# Designing a minibinder for a Trm112 family protein

Target, a Trm112 family protein from Pseudomonadota: MSIDKNIIDIVCCPVTRLPMELMPKQKLHELNKFIKDSELVNRDGTVLVDELHEALITRDGKFAYPIENGIPILLEGHGIALSQLESA

Starting binder, 92 residues: SNEEEEEFEERIEELFYEREEELTPVQQKLFDRFQERIDEIVEEYGVSDREEIIIILFKGATVIQNALNKEKLEEFLDKQVEQFKEKVKKNQ

In silico complex, binder last:
């Protein structure tokens, strides 16, 4: 189930209160490469093991949140710091 | 499959209870009113699909907790109630 895009205009990041947008597919594929390699953790410290079909990204590009069955999981501990995708 | 649906329902249920503890008093009032409207529909039409009820309540809580705009929030919640009612009527 895809997200109702009207939700995106209404909600903000639970940590920063910044507006969010749908993560572009190119960036989502990049994120999923890290998940596939077991290199991505959420703020709770859980290593993500399932690739994401959709996600929200904050306007400043720093945090992402999974979308599951069209519902964004906007819990602080489920947030993903996108600094993890930056190469050294 | 039925196994995938049960796993999703259980996950949403866990997330729902996690979220409930974090609503502010203002948000809780909005959620309580939203839940009352959903419960009225459930009672009126005899809805027994627990997954459908949990999904709509979790969606409502998510949007209430994280909304930027009160007017758009209220419009969205009204629409969700009406869409739920229409879906339930079709299933009769």
């Amino acid at each position: 189930m895809s997200i109702d895009k009207n939700i995106i205009d209404i909600v903000c990041c639970p940590v920063t209160r910044l507006p969010m947008e749908l993560m572009p597919k190119q960036k989502l594929h990049e994120l999923n490469k890290f998940i596939k390699d077991s290199e991505l953790v959420n703020r709770d410290g859980t290593v993500l093991v399932d690739e994401l079909h959709e996600a929200l990204i904050t306007r400043d590009g720093k945090f992402a949140y999974p979308i599951e069955n069209g519902i964004p999981i906007l819990l602080e501990g489920h947030g993903i710091a996108l600094s993890q995708l930056e190469s050294a | 499959s039925n196994e995938e649906e049960e796993e999703f329902e259980e996950r949403i249920e866990e997330l729902f209870y996690e979220r409930e503890e974090e609503l502010t008093p203002v948000q809780q009032k909005l959620f309580d009113r939203f839940q009352e409207r959903i419960d009225e529909i459930v009672e009126e039409y005899g809805v027994s699909d627990r997954e459908e009820i949990i999904i709509i309540l979790f969606k409502g809580a998510t949007v209430i907790q994280n909304a930027l705009n009160k007017e758009k929030l209220e419009e969205f919640l009204d629409k969700q109630v009406e869409q739920f009612k229409e879906k339930v009527k079709k299933n009769q």

The site combines a greasy helical patch of the target (I7, I10), the loop after it (V11, C12) and a second hydrophobic stretch (I71 to L75), with acidic D4, D44 and E68 around the edges. The binder meets it with helices 1, 3 and 4 and the loop between the last two.

All structures and binding effects here are computed, so however plausible they seem, none has been measured. Each mutant is built on and compared with the incumbent, the best design so far. Replacements always name binder residues.

## Mutant 1

Q: In helix 3, T62 touches target L74, while N66 touches target V11 and L74 and shares a backbone hydrogen bond with C12. Does T62I with N66L raise, lower or preserve predicted binding?

A: It lowers it sharply, and no reliable complex emerges. Both replacements remove polar groups, but neither can be blamed alone.

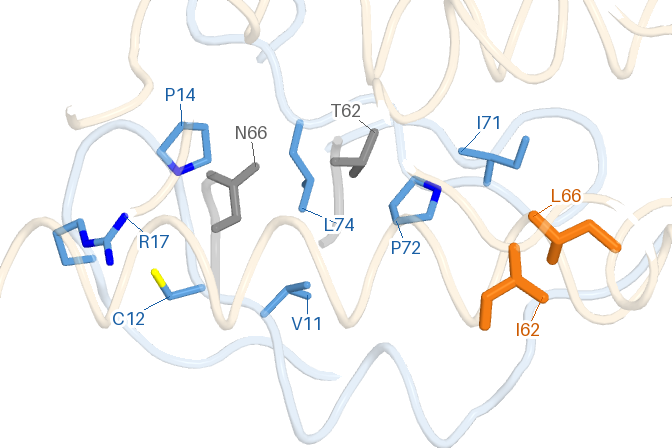
T62I and N66L overlaid on the earlier pose near target V11, C12 and L74, with old side chains gray, new ones orange and target residues blue. Dashes in these pictures mark polar contacts in a single prediction; the text goes by what most predictions agree on, which may be fewer bonds.

## Mutant 2

Q: Binder N66 and loop residue L68 both contact target V11 and C12, and L68 also meets target I10 and P19. What is your best estimate for N66Q with L68R?

A: Binding is preserved, by this estimate, and the incumbent stays. Q66 reaches target P14 and hydrogen-bonds to R17, while R68 bonds to the target backbone at D9 and V11. The extra bonds may only repay the cost of taking polar groups out of water.

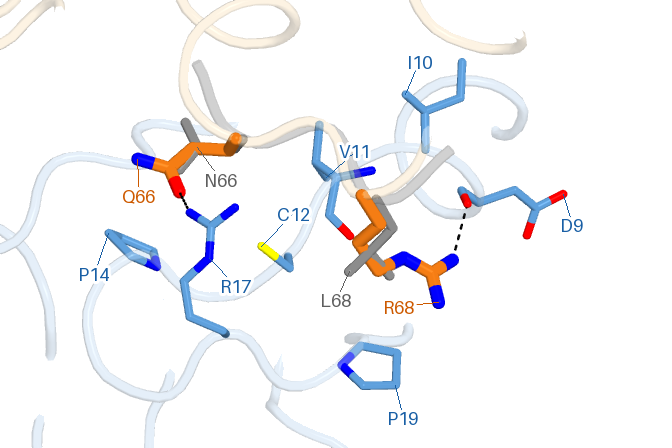
N66Q and L68R with target D9, V11, P14 and R17.

## Mutant 3

Q: Binder T62 rests on target L74, and loop residue A67 grazes target I10, V11 and R17. Does T62I with A67E improve or worsen modelled binding?

A: It worsens it greatly, leaving the placement uncertain. Glutamate may sit badly beside the greasy patch, though T62I could also be responsible.

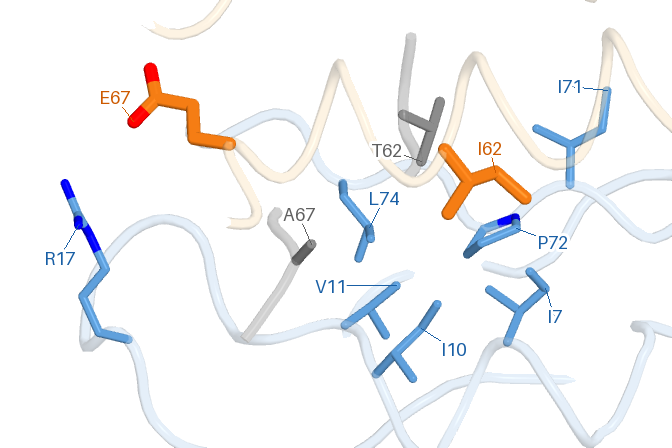
T62I and A67E near target I10, V11, R17 and L74.

## Mutant 4

Q: In helix 1, R11 forms a salt bridge with target E68, and E18 touches target L75 near D44. Binder N69 and K72 brush target I10. Is the predicted effect of R11Q, E18D, N69F and K72L positive, negative or null?

A: Strongly negative, with no dependable docking. Glutamine cannot keep the salt bridge, which is one possible cause among several.

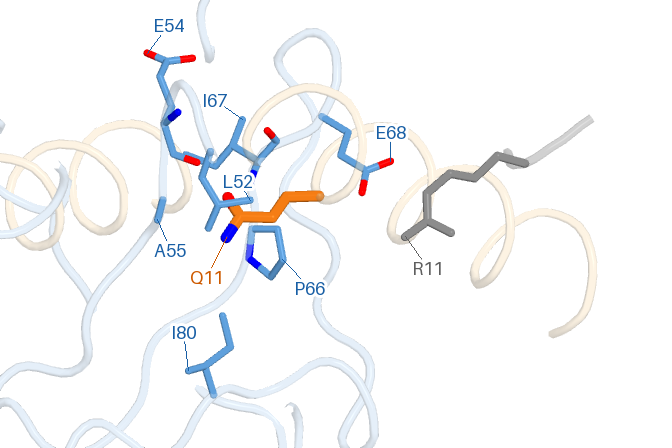
R11Q overlaid on the earlier pose near target P66, I67 and E68.

## Mutant 5

Q: Binder T62 and N66 both lie against target L74. Would T62Y with N66W hurt the binder's predicted grip?

A: Yes, badly, and the model finds no convincing fit. These large rings probably crowd the space between helix 3 and the target.

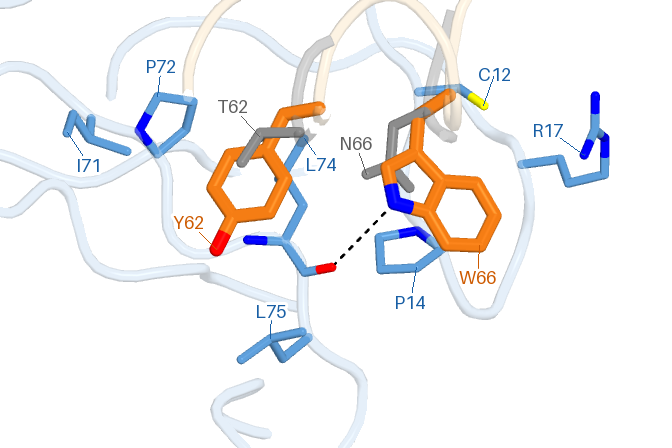
T62Y and N66W near target C12, P14 and L74.

## Mutant 6

Q: K59, in helix 3, leans on target I7. Does K59L raise, lower or preserve computed binding?

A: It raises it, making this mutant the incumbent. L59 keeps the contact, while binder F8 gains target I71 and binder F58 loses target I73. Leucine likely suits I7 because it offers hydrocarbon without a charge.

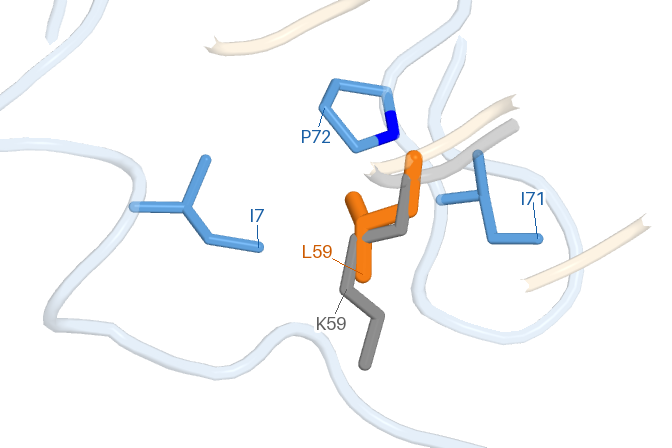
K59L with target I7, I71 and P72.

## Mutant 7

Q: Binder N66 still contacts target V11, C12 and L74. By your best estimate, does N66Q alone strengthen, weaken or preserve binding?

A: It weakens it greatly, by this estimate, and no trustworthy pose appears. The contacts do not explain why. Mutant 2 tolerated glutamine, so the surrounding sequence may matter.

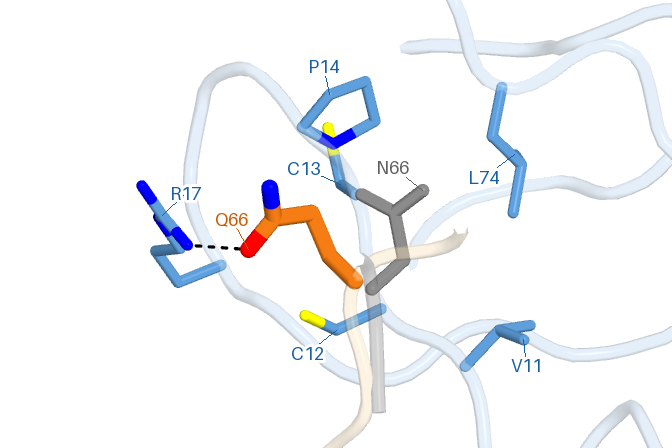
N66Q near target V11, C12, R17 and L74.

## Mutant 8

Q: Binder E18 touches target L75, binder N66 and L68 hold the target's V11–C12 loop, and F76 in helix 4 covers target I7 and I10. Do E18D, N66I, L68Y and F76M improve or worsen predicted binding?

A: They worsen it severely, with no settled arrangement. Disturbing several anchors together may be too much.

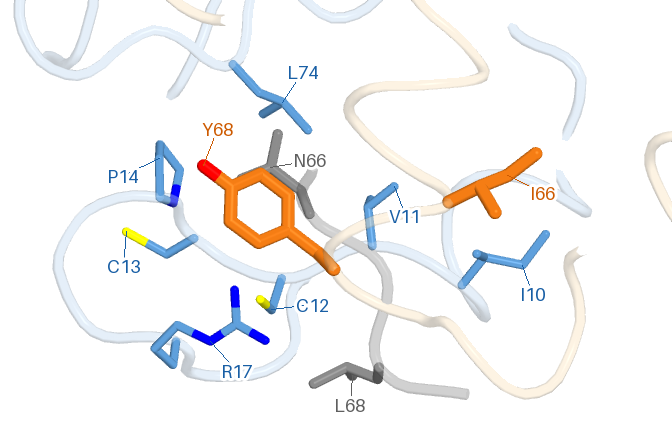
N66I and L68Y overlaid on the earlier pose near target I10, V11 and C12.

## Mutant 9

Q: Binder F8 touches target E68, N69 and I71, and binder N66 sits on target V11 and L74. Binder Q65 and K79 skim target R17 and N6, respectively. Is the expected effect of F8K, Q65Y, N66R and K79A positive, negative or null?

A: Very negative, and the binder cannot be placed with confidence. New charges at positions 8 and 66 may clash with their hydrophobic partners.

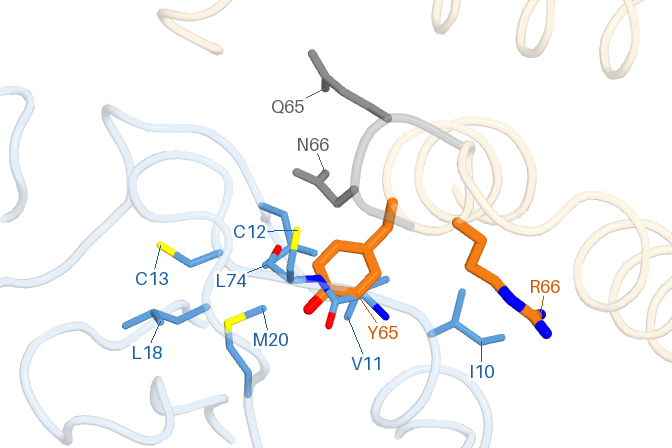
Q65Y and N66R overlaid on the earlier pose near target V11, C12 and L74.

## Mutant 10

Q: L15 in helix 1 touches target I73, L75 and H78. Binder T62 meets target L74, binder L68 meets target I10 to C12 and P19, and Q83 in helix 4 has no steady partner. Would L15K, T62I, L68F and Q83K hurt the modelled grip?

A: No, they are predicted to improve it, and all carry forward. I62 spreads over target I71, P72, L74 and L75, and F68 covers target D9 to C12. K15 keeps leucine's contacts and takes over the salt bridge to target E68 from binder R11, while K83 pairs with target D4.

A fuller hydrophobic center with charge pairs at the rim plausibly helps, though the credit cannot be divided. T62I also appears in mutants 1 and 3, so its value seems to depend on its company.

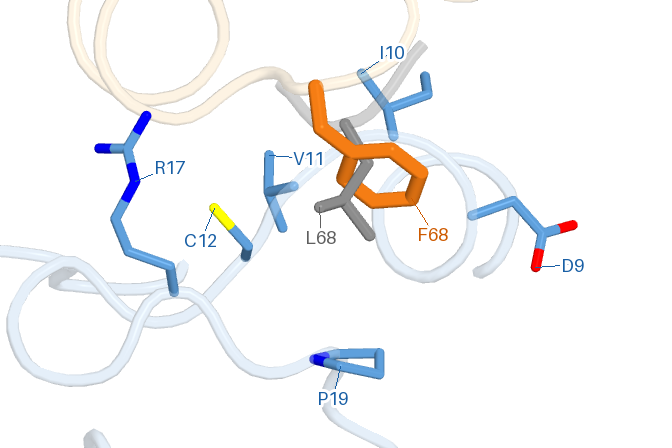
L68F with target D9, I10, V11 and C12.

## Mutant 11

Q: In helix 4, L73 touches target I10, and F76 touches target D4, I7 and I10. Does L73M with F76L raise, lower or preserve predicted binding?

A: It lowers it steeply, leaving the pose in doubt. As in mutant 8, the ring at position 76 is gone, which suggests the patch needs it, although neither mutant isolates that change.

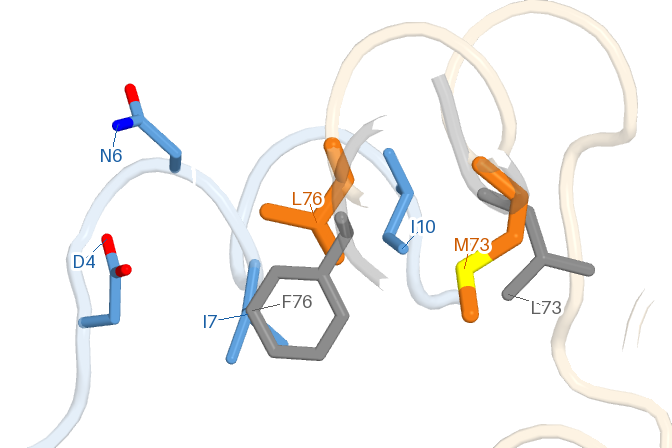
L73M and F76L near target D4, I7 and I10.

## Mutant 12

Q: R19 in helix 1 rests on target L75. Binder N66 touches target V11 and L74 and bonds to the target backbone at C12 and L74. What is your best estimate for R19A with N66Q?

A: Binding strengthens, by this estimate, and this becomes the incumbent. Q66 keeps those contacts, adding target P14 and a hydrogen bond to R17. A19 only grazes target L75, while binder E18 touches L75 and bonds to target H78, despite nearing the like-charged D44. Given mutant 7, glutamine's longer reach probably helps only in a suitable background.

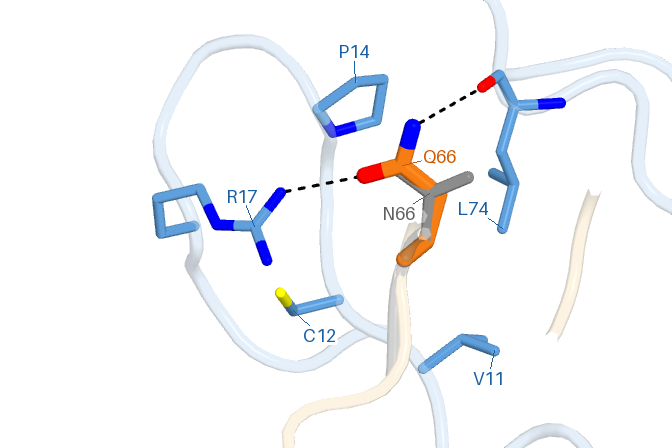
N66Q with target V11, P14, R17 and L74.

## Mutant 13

Q: E14 in helix 1 has no steady partner, and binder F68 covers target D9 to C12. Does E14K with F68R improve or worsen computed binding?

A: It improves it, and both replacements are kept. R68 hydrogen-bonds to the backbone of target D9 while still lying on V11 and C12. Binder R11 regains target E68 as binder K15 lets go, and binder I12 meets target E68 and N69. K14 finds no lasting contact, but added positive charge may suit the acidic rim.

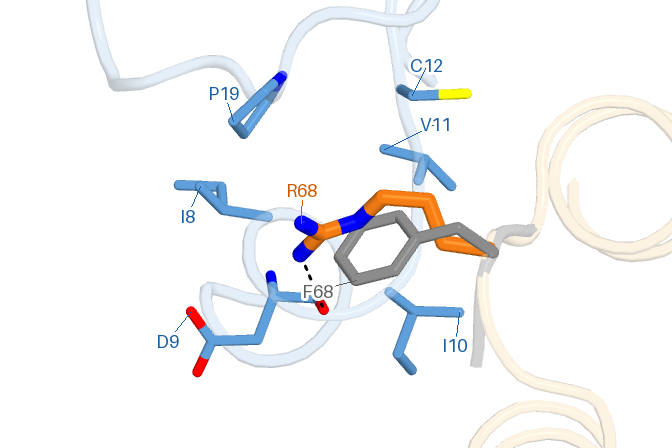
F68R with target D9, I10, V11 and C12.

## Mutant 14

Q: Binder I12 touches target E68 and N69. In helix 3, F58, L59 and V63 together cover target I7, V11, I71 and I73. Is the predicted effect of I12L, F58L, L59V and V63A positive, negative or null?

A: Heavily negative. The binder shifts, and its R11 salt bridge breaks. L58 and V59 keep only target I71, L12 just brushes it, and A63 moves to target I7. The smaller side chains likely underfill the center.

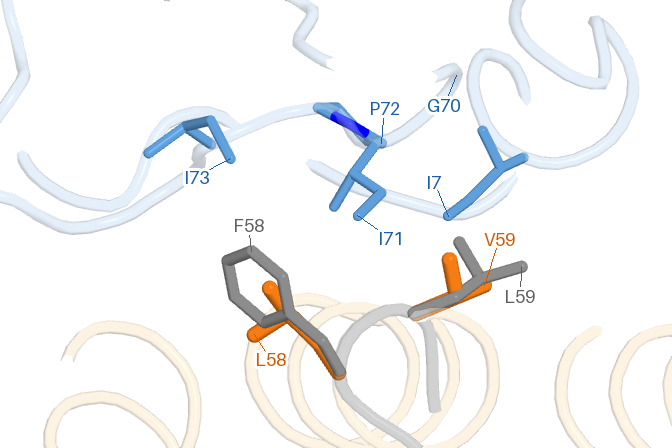
F58L and L59V with target I7, I71 and I73.

## Mutant 15

Q: E86 in helix 4 makes no lasting contact with the target. Would E86K hurt the predicted grip?

A: No, binding should hold steady, and the incumbent stays. K86 also finds no partner, so extra positive charge apparently does not help everywhere.

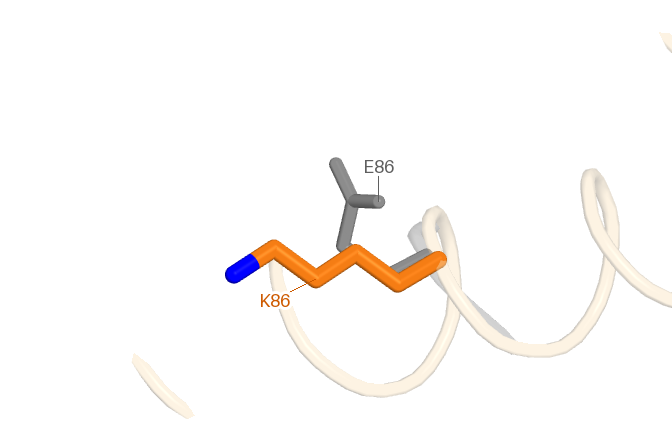
E86K, with no target residue close enough to draw.

## Mutant 16

Q: Binder R11 pairs with target E68, and binder K15 touches target I73 and H78. Binder Q66 and R68 hydrogen-bond along the target's D9–R17 stretch. Do R11K, K15P, Q66E and R68H raise, lower or preserve modelled binding?

A: They lower it drastically, and the pose moves. K11 bridges to target D50 and E68, but P15 keeps only target H78, and binder E66 and H68 lose steady contact. Proline may distort helix 1, and the added salt bridge seemingly cannot make up for the lost anchors.

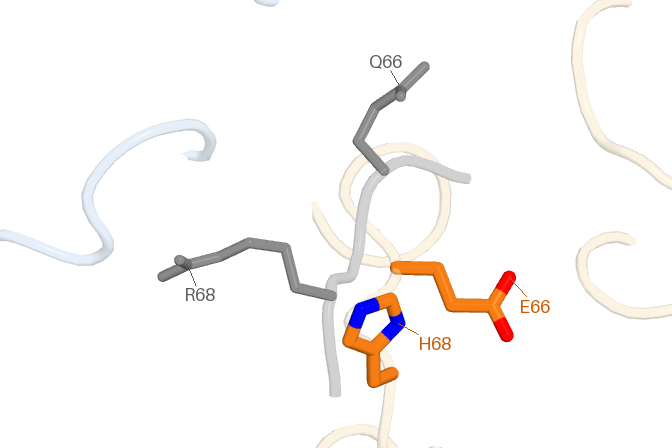
Q66E and R68H, with the old binder overlaid on the new pose and no target residue close enough to draw.

## Mutant 17

Q: E22 in helix 1 skims target L75, and binder L59 touches target I7 and I71. What is your best estimate for E22L with L59I?

A: Binding is preserved, by this estimate, so neither is adopted. L22 remains marginal, and I59 keeps target I71 but loses I7. An aliphatic residue of the same size appears adequate here.

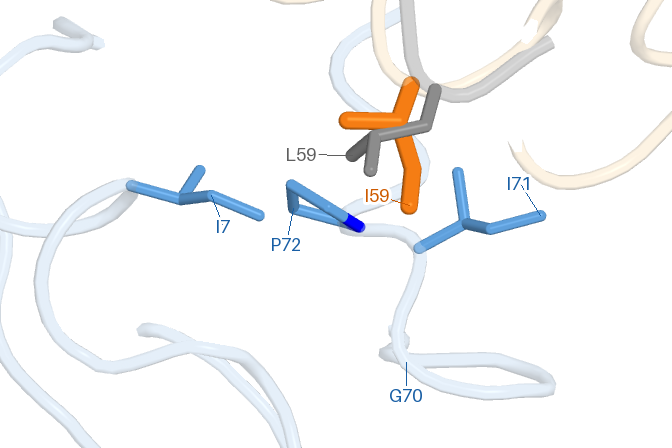
L59I with target I7, I71 and P72.

## What the target wants

The best design is mutant 13, predicted to bind far better than the start, with a confidently modelled interface. It carries E14K, L15K, R19A, K59L, T62I, N66Q, L68R and Q83K.

Final sequence: SNEEEEEFEERIEKKFYEAEEELTPVQQKLFDRFQERIDEIVEEYGVSDREEIIIILFLGAIVIQQARNKEKLEEFLDKQVEKFKEKVKKNQ

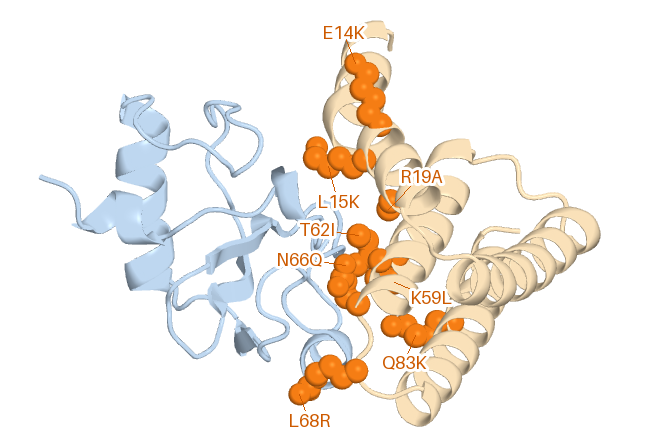
The final complex, with the target pale blue, the binder pale orange and side chains that differ from the start as orange spheres.

The predictions favor a well-filled hydrophobic face on helix 3, with binder I55, F58, L59, I62 and V63 covering target I7, V11, I71 and I73 to L75. Binder F76 adds a ring over target I7 and I10. Only the gain from K59L is isolated, and the other preferences are inferred from combinations.

Beside that face, the predictions favor long hydrogen-bonding side chains: binder Q66 reaching target R17, and binder R68 reaching the backbone of target D9. Both depend on context, as does I62. At the rim, binder R11 and K83 pair with target E68 and D4, while binder K15 and E18 meet target H78.

The models argue against combinations that put large rings at binder positions 62 and 66, shrink the hydrophobic face, remove F76, place proline in helix 1 or give up the backbone bonds made by positions 66 and 68.